# Designing a minibinder against ribosomal protein uS15

The target is the bacterial small ribosomal subunit protein uS15.

Target sequence: MSLTKEFKADVIKQFGASEKNTGKSEVQVALYTRRISDLTGHLQLHPKDKHSRRGLLMLVAKRKKMLNYVKNIDIDRYRKVIAELDLRK

Starting binder sequence: EVHVELSEIDEAMEELFARMWDIFLEDPGINEREMKRVLKERGIKASERRFRKVYYLFDEVARIYRAMQNQ

Folding the sequences together gives this model.
């Protein structure tokens, strides 16, 4: 279990008005980002793990889809999430 | 802008990602042009469209990996 309820609550507070904003796209982006970081660290130790590589590929694709959604609906929200998660490219 | 639908990710894309990962581990500084060249040299077949989509996702992972190694 790579994510805790405490981490999820903290992410919701950071990007939402309250813990009730669990469906906000920025929250999902932040959760994907943490899971991507965890799996990437795993692959440093187990570089040939096919299941982890597939999972990482899917997580990155999901996060990019969510980021594009946020960008299309509100560029200021997009810029905020990029800056706070250090995702600038 | 490159778009990848989740339903498009098939076994061929996963294999291409795995081959890019193998090449990257040998040369973490590799760029897109060099990655394409090495894939061709190793006989790894990919359409231009598939290469662009997989590299779009791979590049994100590579940046995260490099950042973790520098900490």
């Amino acid at each position: 279990m790579s994510l805790t309820k405490e981490f999820k609550a903290d992410v919701i507070k950071q990007f939402g008005a309250s813990e009730k904003n669990t469906g906000k796209s920025e929250v999902q982006v932040a959760l994907y980002t943490r899971r991507i970081s965890d799996l990437t660290g795993h692959l440093q130790l187990h570089p040939k793990d096919k299941h982890s590589r597939r999972g990482l590929l899917m997580l990155v694709a999901k996060r990019k889809k969510m980021l594009n959604y946020v960008k299309n609906i509100d560029i200021d929200r997009y810029r905020k999430v990029i800056a706070e998660l250090d995702l600038r490219k | 802008e490159v778009h990848v639908e989740l339903s498009e990710i098939d076994e061929a894309m996963e294999e291409l990602f795995a081959r890019m990962w193998d090449i990257f581990l040998e040369d973490p500084g590799i760029n897109e042009r060099e990655m394409k060249r090495v894939l061709k040299e190793r006989g790894i077949k990919a359409s231009e469209r598939r290469f662009r989509k997989v590299y779009y996702l791979f590049d994100e992972v590579a940046r995260i990996y490099r950042a973790m190694q520098n900490q």

All structures and outcomes described here are computed predictions that have not been checked by measurement.

## Step 1: Glu14Trp/Leu57Trp/Val61Met

The starting design is the first incumbent. Its Glu14 forms a salt bridge with target Arg54 and touches target Leu57. The binder's own Leu57 lies against target Leu57, Val60, Ala61 and Lys64, and its Val61 meets target Leu56.

Computed binding goes down sharply, and the mutations are discarded. The variant cannot be placed reliably on the target. Three larger side chains may overcrowd the interface, but none can be blamed individually.

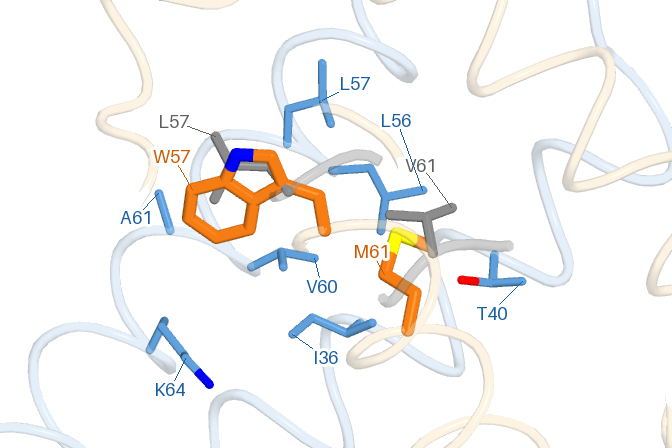
Leu57Trp/Val61Met, with old side chains in gray, new ones in orange, and target residues including Leu56, Leu57 and Val60 in blue. Throughout, dashed lines are the polar contacts of just the one model drawn; some don't hold up in repeat predictions, and the text doesn't count them.

## Step 2: Glu15Arg/Tyr65Trp

Binder Glu15 has no lasting contact with the target, while Tyr65 rests on target Thr40 and Gln44.

Predicted binding is essentially unchanged, so the incumbent stays. Arg15 finds no partner. Trp65 additionally reaches target Leu43 and makes a backbone hydrogen bond to target Gln44, a reminder that extra contacts need not bring a gain.

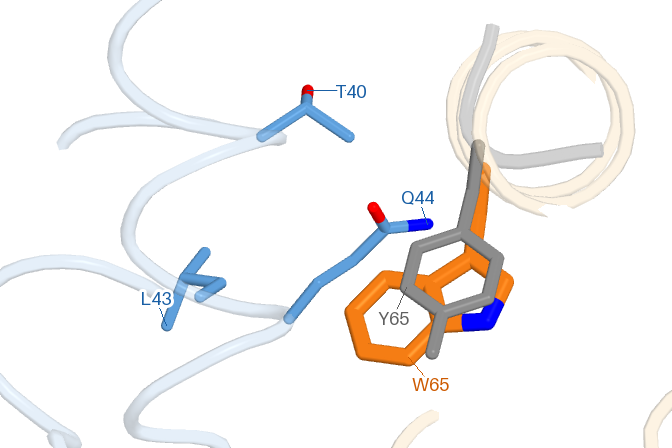
Tyr65Trp beside target Thr40, Leu43 and Gln44.

## Step 3: His3Asn/Tyr56Trp/Glu60Gln

Binder His3 grazes target Asn68, and Tyr56 leans on target Lys64. Binder Glu60 touches target Val60 and forms salt bridges with target Arg63 and Lys64.

The variant is expected to bind about as well as the incumbent and is not kept. Asn3 hydrogen-bonds to target Asn68, while Trp56 and Gln60 preserve the packing. Both salt bridges disappear, a loss that gains elsewhere may offset.

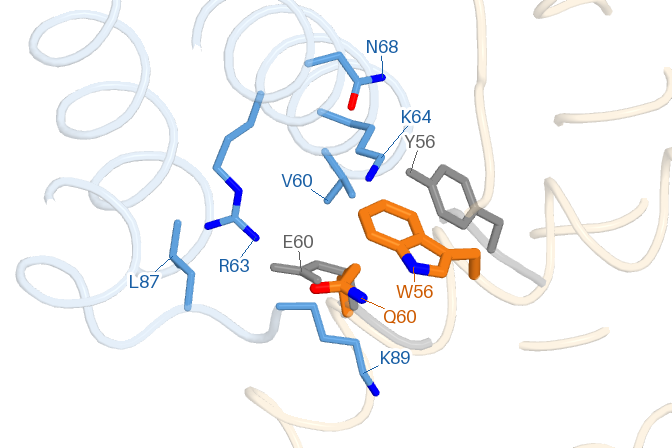
Tyr56Trp/Glu60Gln near target Val60, Arg63 and Lys64.

## Step 4: Trp21Phe/Tyr65Trp/Met68Phe

Binder Trp21 touches target Leu43 and Arg53 and hydrogen-bonds to the backbone of target Pro47. In the binder's third helix, Tyr65 meets target Thr40 and Gln44, and Met68 covers target Thr40 and Gly41.

These mutations are predicted to boost binding, and all three enter the incumbent. Phe21 retains only target Arg53, Trp65 lies on target Leu43 and Gln44, and Phe68 spans target Thr40, Gly41 and Gln44. A flat ring plausibly suits the helix surface that glycine leaves exposed, although this step does not isolate Phe68.

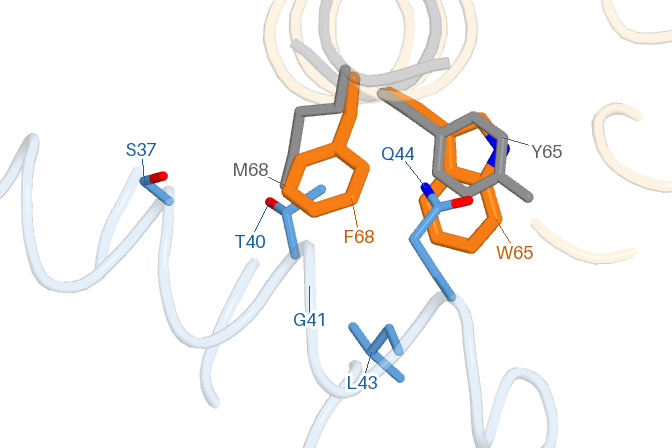
Tyr65Trp/Met68Phe with target Thr40, Gly41, Leu43 and Gln44.

## Step 5: Ala12Glu/Ala18Leu

Both alanines sit in the binder's first helix. Ala12 makes no regular target contact, and Ala18 only brushes target Arg53.

Computed binding goes up, and the pair is carried forward. Glu12 stays off the interface, whereas Leu18 settles against target Lys50, Arg53 and Arg54. These charged residues have long hydrocarbon stems, so added packing is the likely benefit, though an indirect effect of Glu12 remains possible.

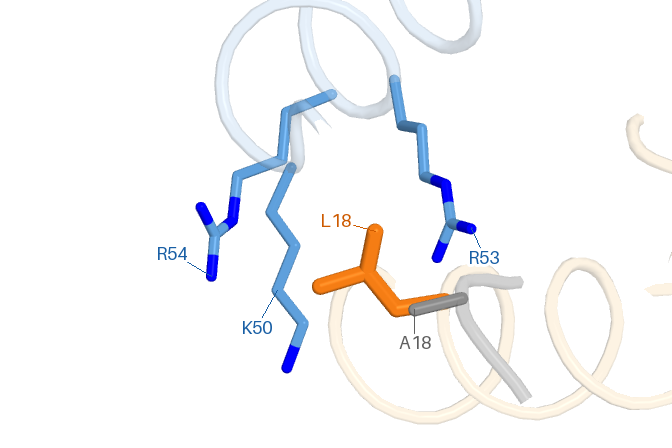
Ala18Leu among target Lys50, Arg53 and Arg54.

## Step 6: Leu18Val/Asp22His/Tyr56His

Binder Leu18 contacts target Lys50, Arg53 and Arg54. Binder Asp22 forms a salt bridge with target Arg53, and Tyr56 rests on target Lys64.

The result is expected to be a much weaker binder and is rejected. No dependable binding geometry emerges. Shortening residue 18 while removing a negative charge beside this basic patch could be responsible, as could His56.

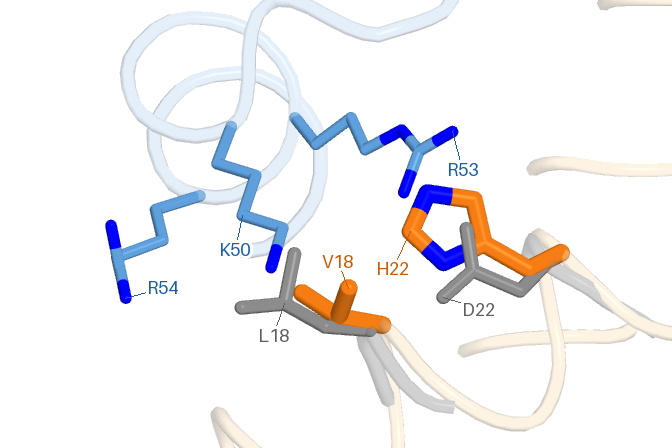
Leu18Val/Asp22His, laid onto the incumbent's pose, with target Lys50, Arg53 and Arg54.

## Step 7: Glu14Tyr/Arg63Glu

Binder Glu14 pairs with the charge of target Arg54, while binder Arg63 has no consistent partner on the target.

Computed binding holds level, and neither mutation is retained. Tyr14 lies against target Arg54 and Leu57, and Glu63 remains free. Binder Glu11 now forms a salt bridge with target Arg54, which may compensate for the one removed.

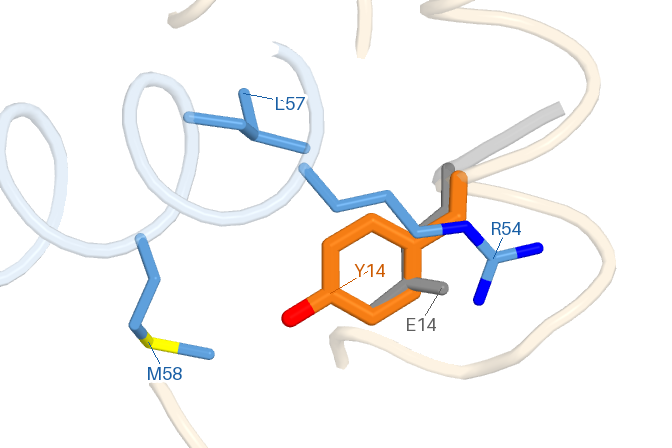
Glu14Tyr beside target Arg54, Leu57 and Met58.

## Step 8: Asp59Tyr/Trp65Gln

In the binder's third helix, Asp59 lacks a stable target contact and Trp65 covers target Leu43 and Gln44.

The pair is predicted to diminish binding greatly, so the incumbent stands. Tyr59 gains no partner, Gln65 touches only target Thr40, and the binder shifts on the target. Losing the aromatic ring probably removes an anchor, though Tyr59 may contribute.

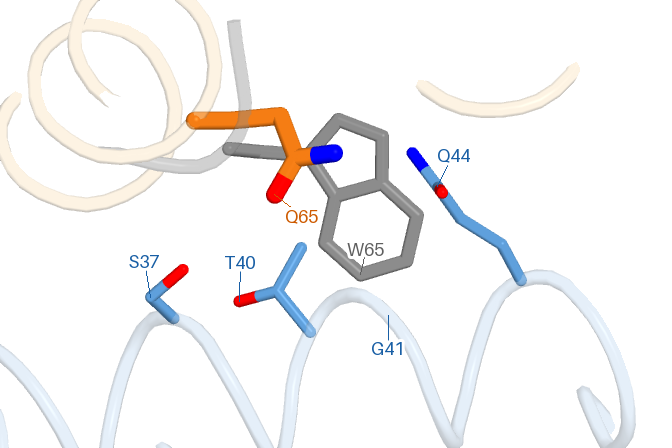
Trp65Gln near target Thr40, Gly41 and Gln44, with the old binder laid onto the new pose.

## Step 9: Trp65Tyr/Phe68Gln

Binder Trp65 sits on target Leu43 and Gln44. One helical turn away, Phe68 lies across target Thr40, Gly41 and Gln44.

Computed binding drops steeply, and both mutations are set aside. Tyr65 keeps both partners and adds target Thr40. Gln68 touches that threonine too and hydrogen-bonds to target Ser37 and the Gly41 backbone, while binder Gln69 loses its hydrogen bond to target Gln44. Since tyrosine and tryptophan behave similarly in step 2, the missing ring at 68 is the likelier cause.

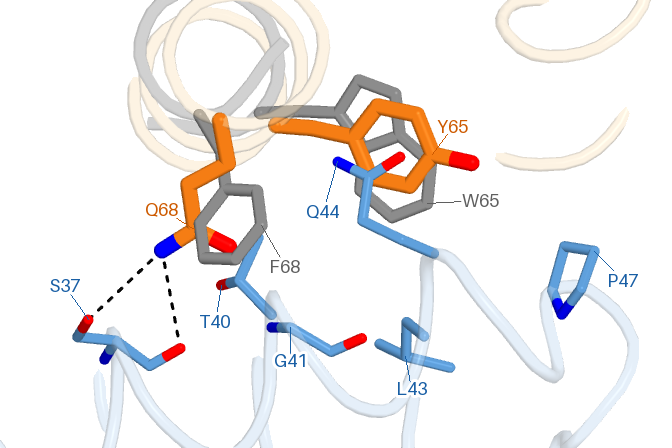
Trp65Tyr/Phe68Gln with target Ser37, Thr40, Gly41, Leu43 and Gln44.

## Step 10: Glu60Asp/Arg63Ser

Binder Glu60 lies against target Val60 and Lys64 and forms salt bridges with target Arg63 and Lys64. The binder's Arg63 has no settled contact.

This variant is expected to be a weaker binder and is dropped. Asp60 keeps both salt bridges but no longer reaches target Val60, and Ser63 stays unengaged. Reduced packing may matter, and both new residues also favor helices less than those they replace.

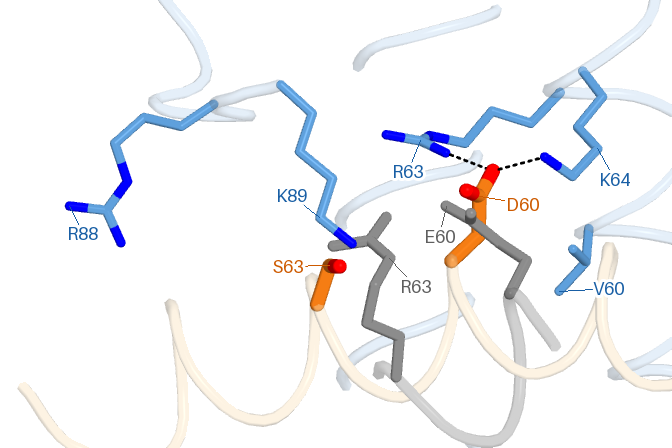
Glu60Asp/Arg63Ser near target Val60, Arg63 and Lys64.

## Step 11: Leu18Ile/Asp59Gly

Binder Leu18 nestles among target Lys50, Arg53 and Arg54, while binder Asp59 is outside the regular interface.

Computed binding goes down, leaving the incumbent in place. Ile18 touches the same residues and Gly59 gains none, so the contacts do not explain the loss. Glycine may destabilize the third helix, or isoleucine's branch near the backbone may fit less well.

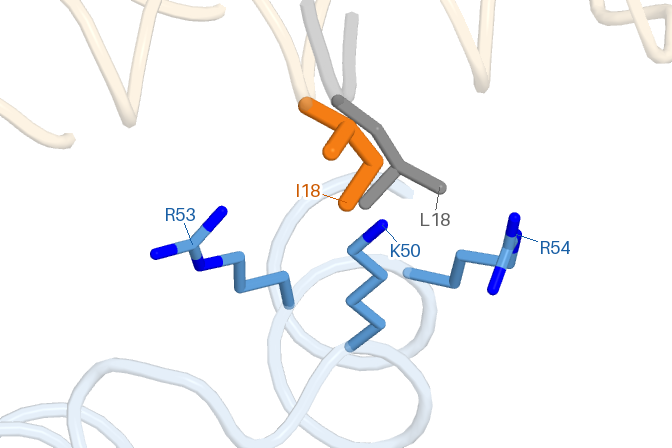
Leu18Ile among target Lys50, Arg53 and Arg54.

## Step 12: Leu18Ala/Arg63Asn/Phe68His

Binder Leu18 engages target Lys50, Arg53 and Arg54, and Phe68 covers target Thr40, Gly41 and Gln44. Binder Arg63 has no regular partner.

Together the mutations are predicted to diminish binding severely, and none is kept. Ala18 and Asn63 merely graze target Arg53 and Lys89, respectively. His68 hydrogen-bonds to target Ser37 and retains Thr40 and Gln44, but leaves Gly41. The likely cost is reduced hydrophobic packing at two sites at once.

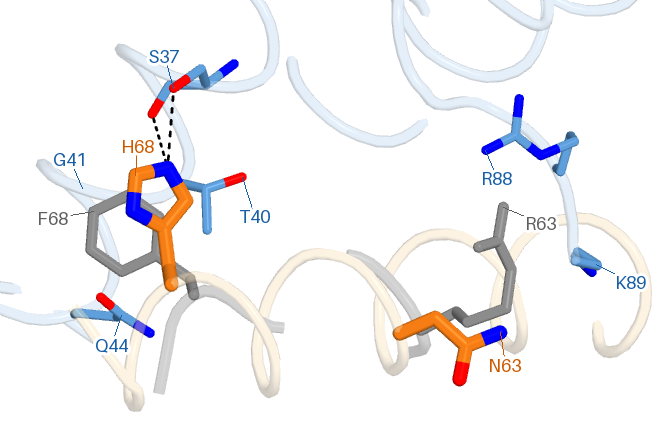
Arg63Asn/Phe68His with target Ser37, Thr40, Gly41, Gln44 and Lys89.

## Step 13: Met13Phe/Glu14Tyr

Binder Met13 makes no sustained target contact, and its neighbor Glu14 forms a salt bridge with target Arg54.

The variant is expected to be a stronger binder and becomes the incumbent. Phe13 reaches target Leu57, Tyr14 lies on target Arg54 and Leu57, and binder Glu11 takes over the salt bridge. Tyr14 brings no gain alongside Glu63 in step 7, which suggests that Phe13, alone or with Tyr14, helps by burying the target's leucine.

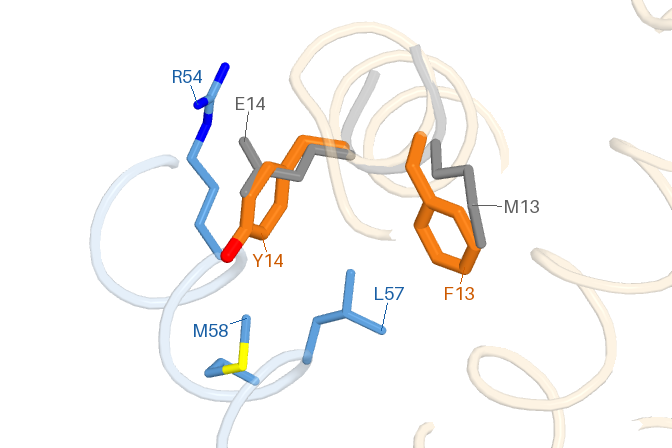
Met13Phe/Glu14Tyr beside target Arg54, Leu57 and Met58.

## Step 14: Tyr14Asp/Phe68Met

Binder Tyr14 rests on target Arg54 and Leu57, and binder Phe68 on target Thr40, Gly41 and Gln44.

Computed binding falls, so the incumbent keeps both rings. Asp14 scarcely reaches its neighbors, Met68 retains only target Thr40, and binder Glu11 loses its salt bridge. Either mutation could contribute, but the result fits the earlier losses that accompany replacement of Phe68.

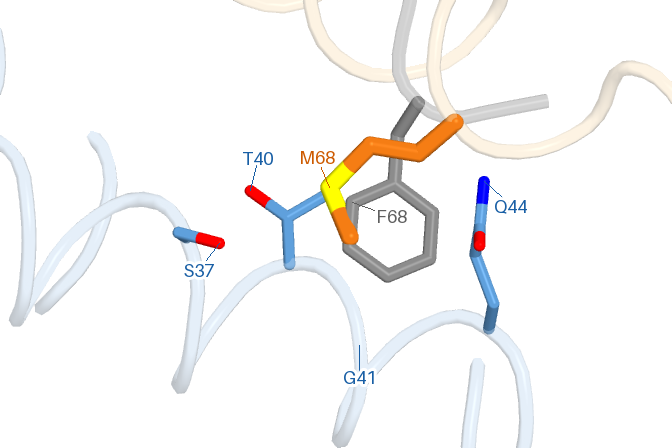
Phe68Met near target Thr40, Gly41 and Gln44.

## Step 15: Val61Met/Ala67Glu

Binder Val61 touches target Leu56 and Val60, whereas binder Ala67 has no persistent contact.

Predicted binding stays about the same, and the pair is not adopted. Met61 keeps only target Leu56, and Glu67 finds no partner. Methionine appears tolerable here, which points toward the tryptophans as the trouble in step 1.

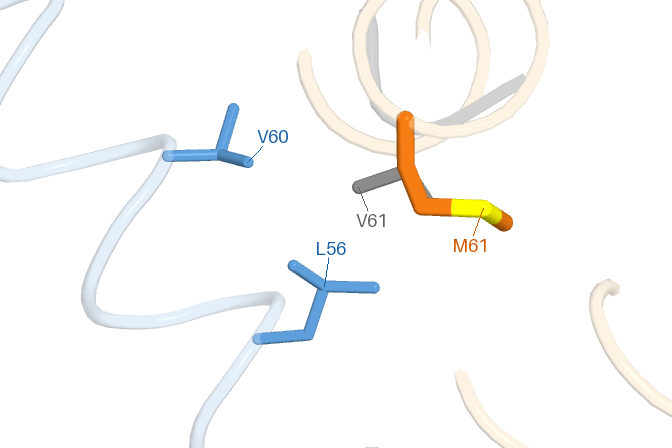
Val61Met beside target Leu56 and Val60.

## Step 16: Leu18Gln/Asp22Asn

In this incumbent, Leu18 contacts target Lys50 and Arg53, and Asp22 forms a salt bridge with the same arginine.

The mutations leave computed binding level, and the incumbent remains. Gln18 keeps the packing and hydrogen-bonds to target Arg53 and the Lys50 backbone, while Asn22 also hydrogen-bonds to that arginine. Neutral polar groups can apparently serve this patch too.

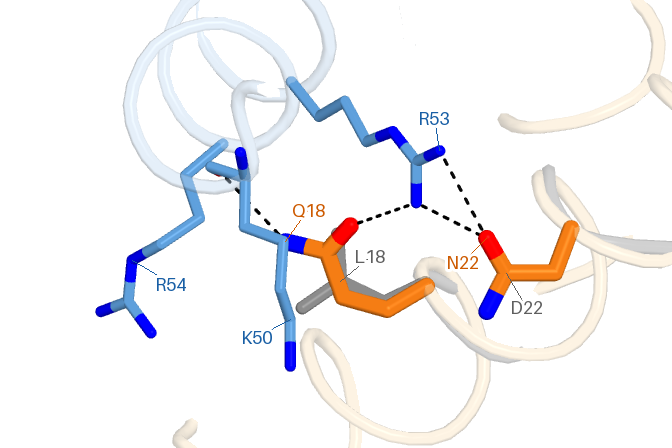
Leu18Gln/Asp22Asn with target Lys50, Arg53 and Arg54.

## Step 17: Glu11Arg/Tyr14Ser/Asp22Trp

Binder Glu11 and Asp22 form salt bridges with target Arg54 and Arg53, respectively. Between them, Tyr14 covers target Arg54 and Leu57.

A far weaker binder is predicted, and the variant is discarded. Its placement is too uncertain to assign contacts. Removing two acids and a ring, while adding positive charge near the target's arginines, probably spoils the match to this surface.

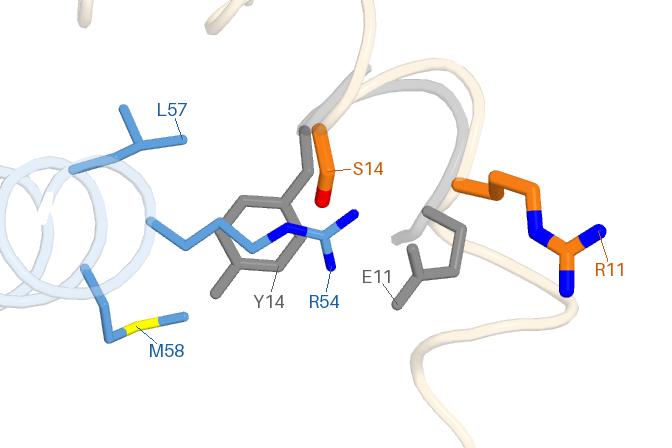
Glu11Arg/Tyr14Ser, laid onto the incumbent's pose, with target Arg54, Leu57 and Met58.

## Step 18: Tyr14Lys/Leu18Asp

Binder Tyr14 meets target Arg54 and Leu57, and Leu18 meets target Lys50 and Arg53.

No clear change in binding is predicted, so neither mutation is carried forward. Lys14 lies against target Arg54, and Asp18 forms a salt bridge with that arginine. The new charge pair may make up for the lost packing.

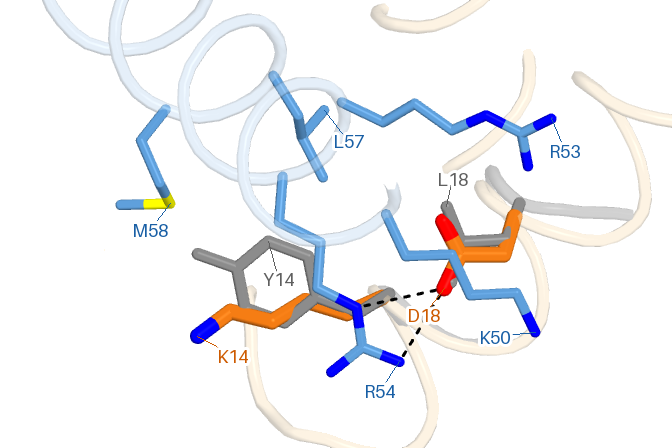
Tyr14Lys/Leu18Asp near target Lys50, Arg53, Arg54 and Leu57.

## Step 19: Tyr14Lys/Val61Met

Binder Tyr14 lies over target Arg54 and Leu57, while Val61 touches target Leu56 and Val60.

Computed binding is again about level, and the incumbent is retained. Lys14 contacts target Leu57, and Met61 contacts target Leu56. Lysine's long stem may partly stand in for the ring, something the short aspartate and serine are less able to do.

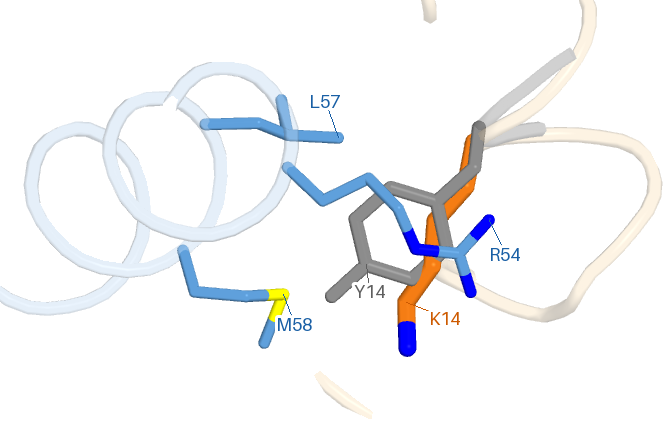
Tyr14Lys beside target Arg54, Leu57 and Met58.

## The final design

The best design is the incumbent from step 13, which carries Ala12Glu/Met13Phe/Glu14Tyr/Ala18Leu/Trp21Phe/Tyr65Trp/Met68Phe. Its interface is modelled with confidence, and it is expected to be a much stronger binder than the starting design.

Final binder sequence: EVHVELSEIDEEFYELFLRMFDIFLEDPGINEREMKRVLKERGIKASERRFRKVYYLFDEVARIWRAFQNQ

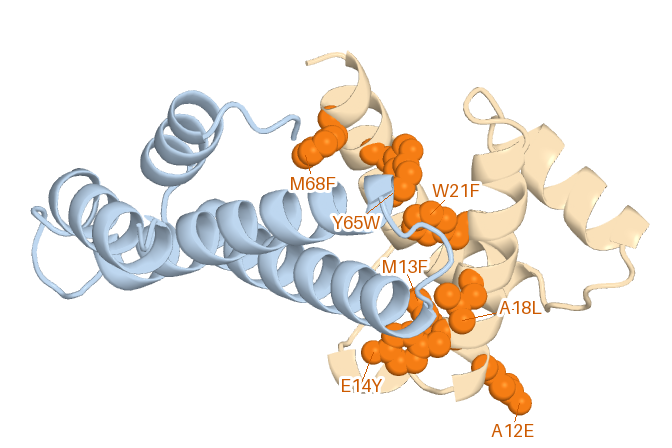
The final complex, with the target in pale blue, the binder in pale orange, and side chains that differ from the start as orange spheres.

## What this target wants from a binder

On the binder's third helix, the predictions favor phenylalanine at 68 over target Thr40, Gly41 and Gln44, with tryptophan or tyrosine beside it at 65. Binder Leu57, Val61 and Ile64 supply aliphatic packing, with methionine tolerated at 61. Binder Glu60 reaches target Val60, Arg63 and Lys64, and its length may matter more than its charge.

On the first helix, they favor covering target Leu57 with binder Phe13, Tyr14 and Phe17, although lysine is tolerated at 14. Binder position 18 appears to benefit from engaging target Lys50, Arg53 or Arg54, through leucine's packing or, in the combinations tried, the polar contacts of glutamine or aspartate. Binder Glu11, Glu15 and Asp22 complement this basic patch, with asparagine an option at 22.

The predictions disfavor combinations that replace Phe68, remove the ring at 65, put tryptophans at 14 and 57, place bulky rings at 22, or introduce poor helix formers into the third helix. Because every step changes several residues, each of these single-position preferences remains an inference.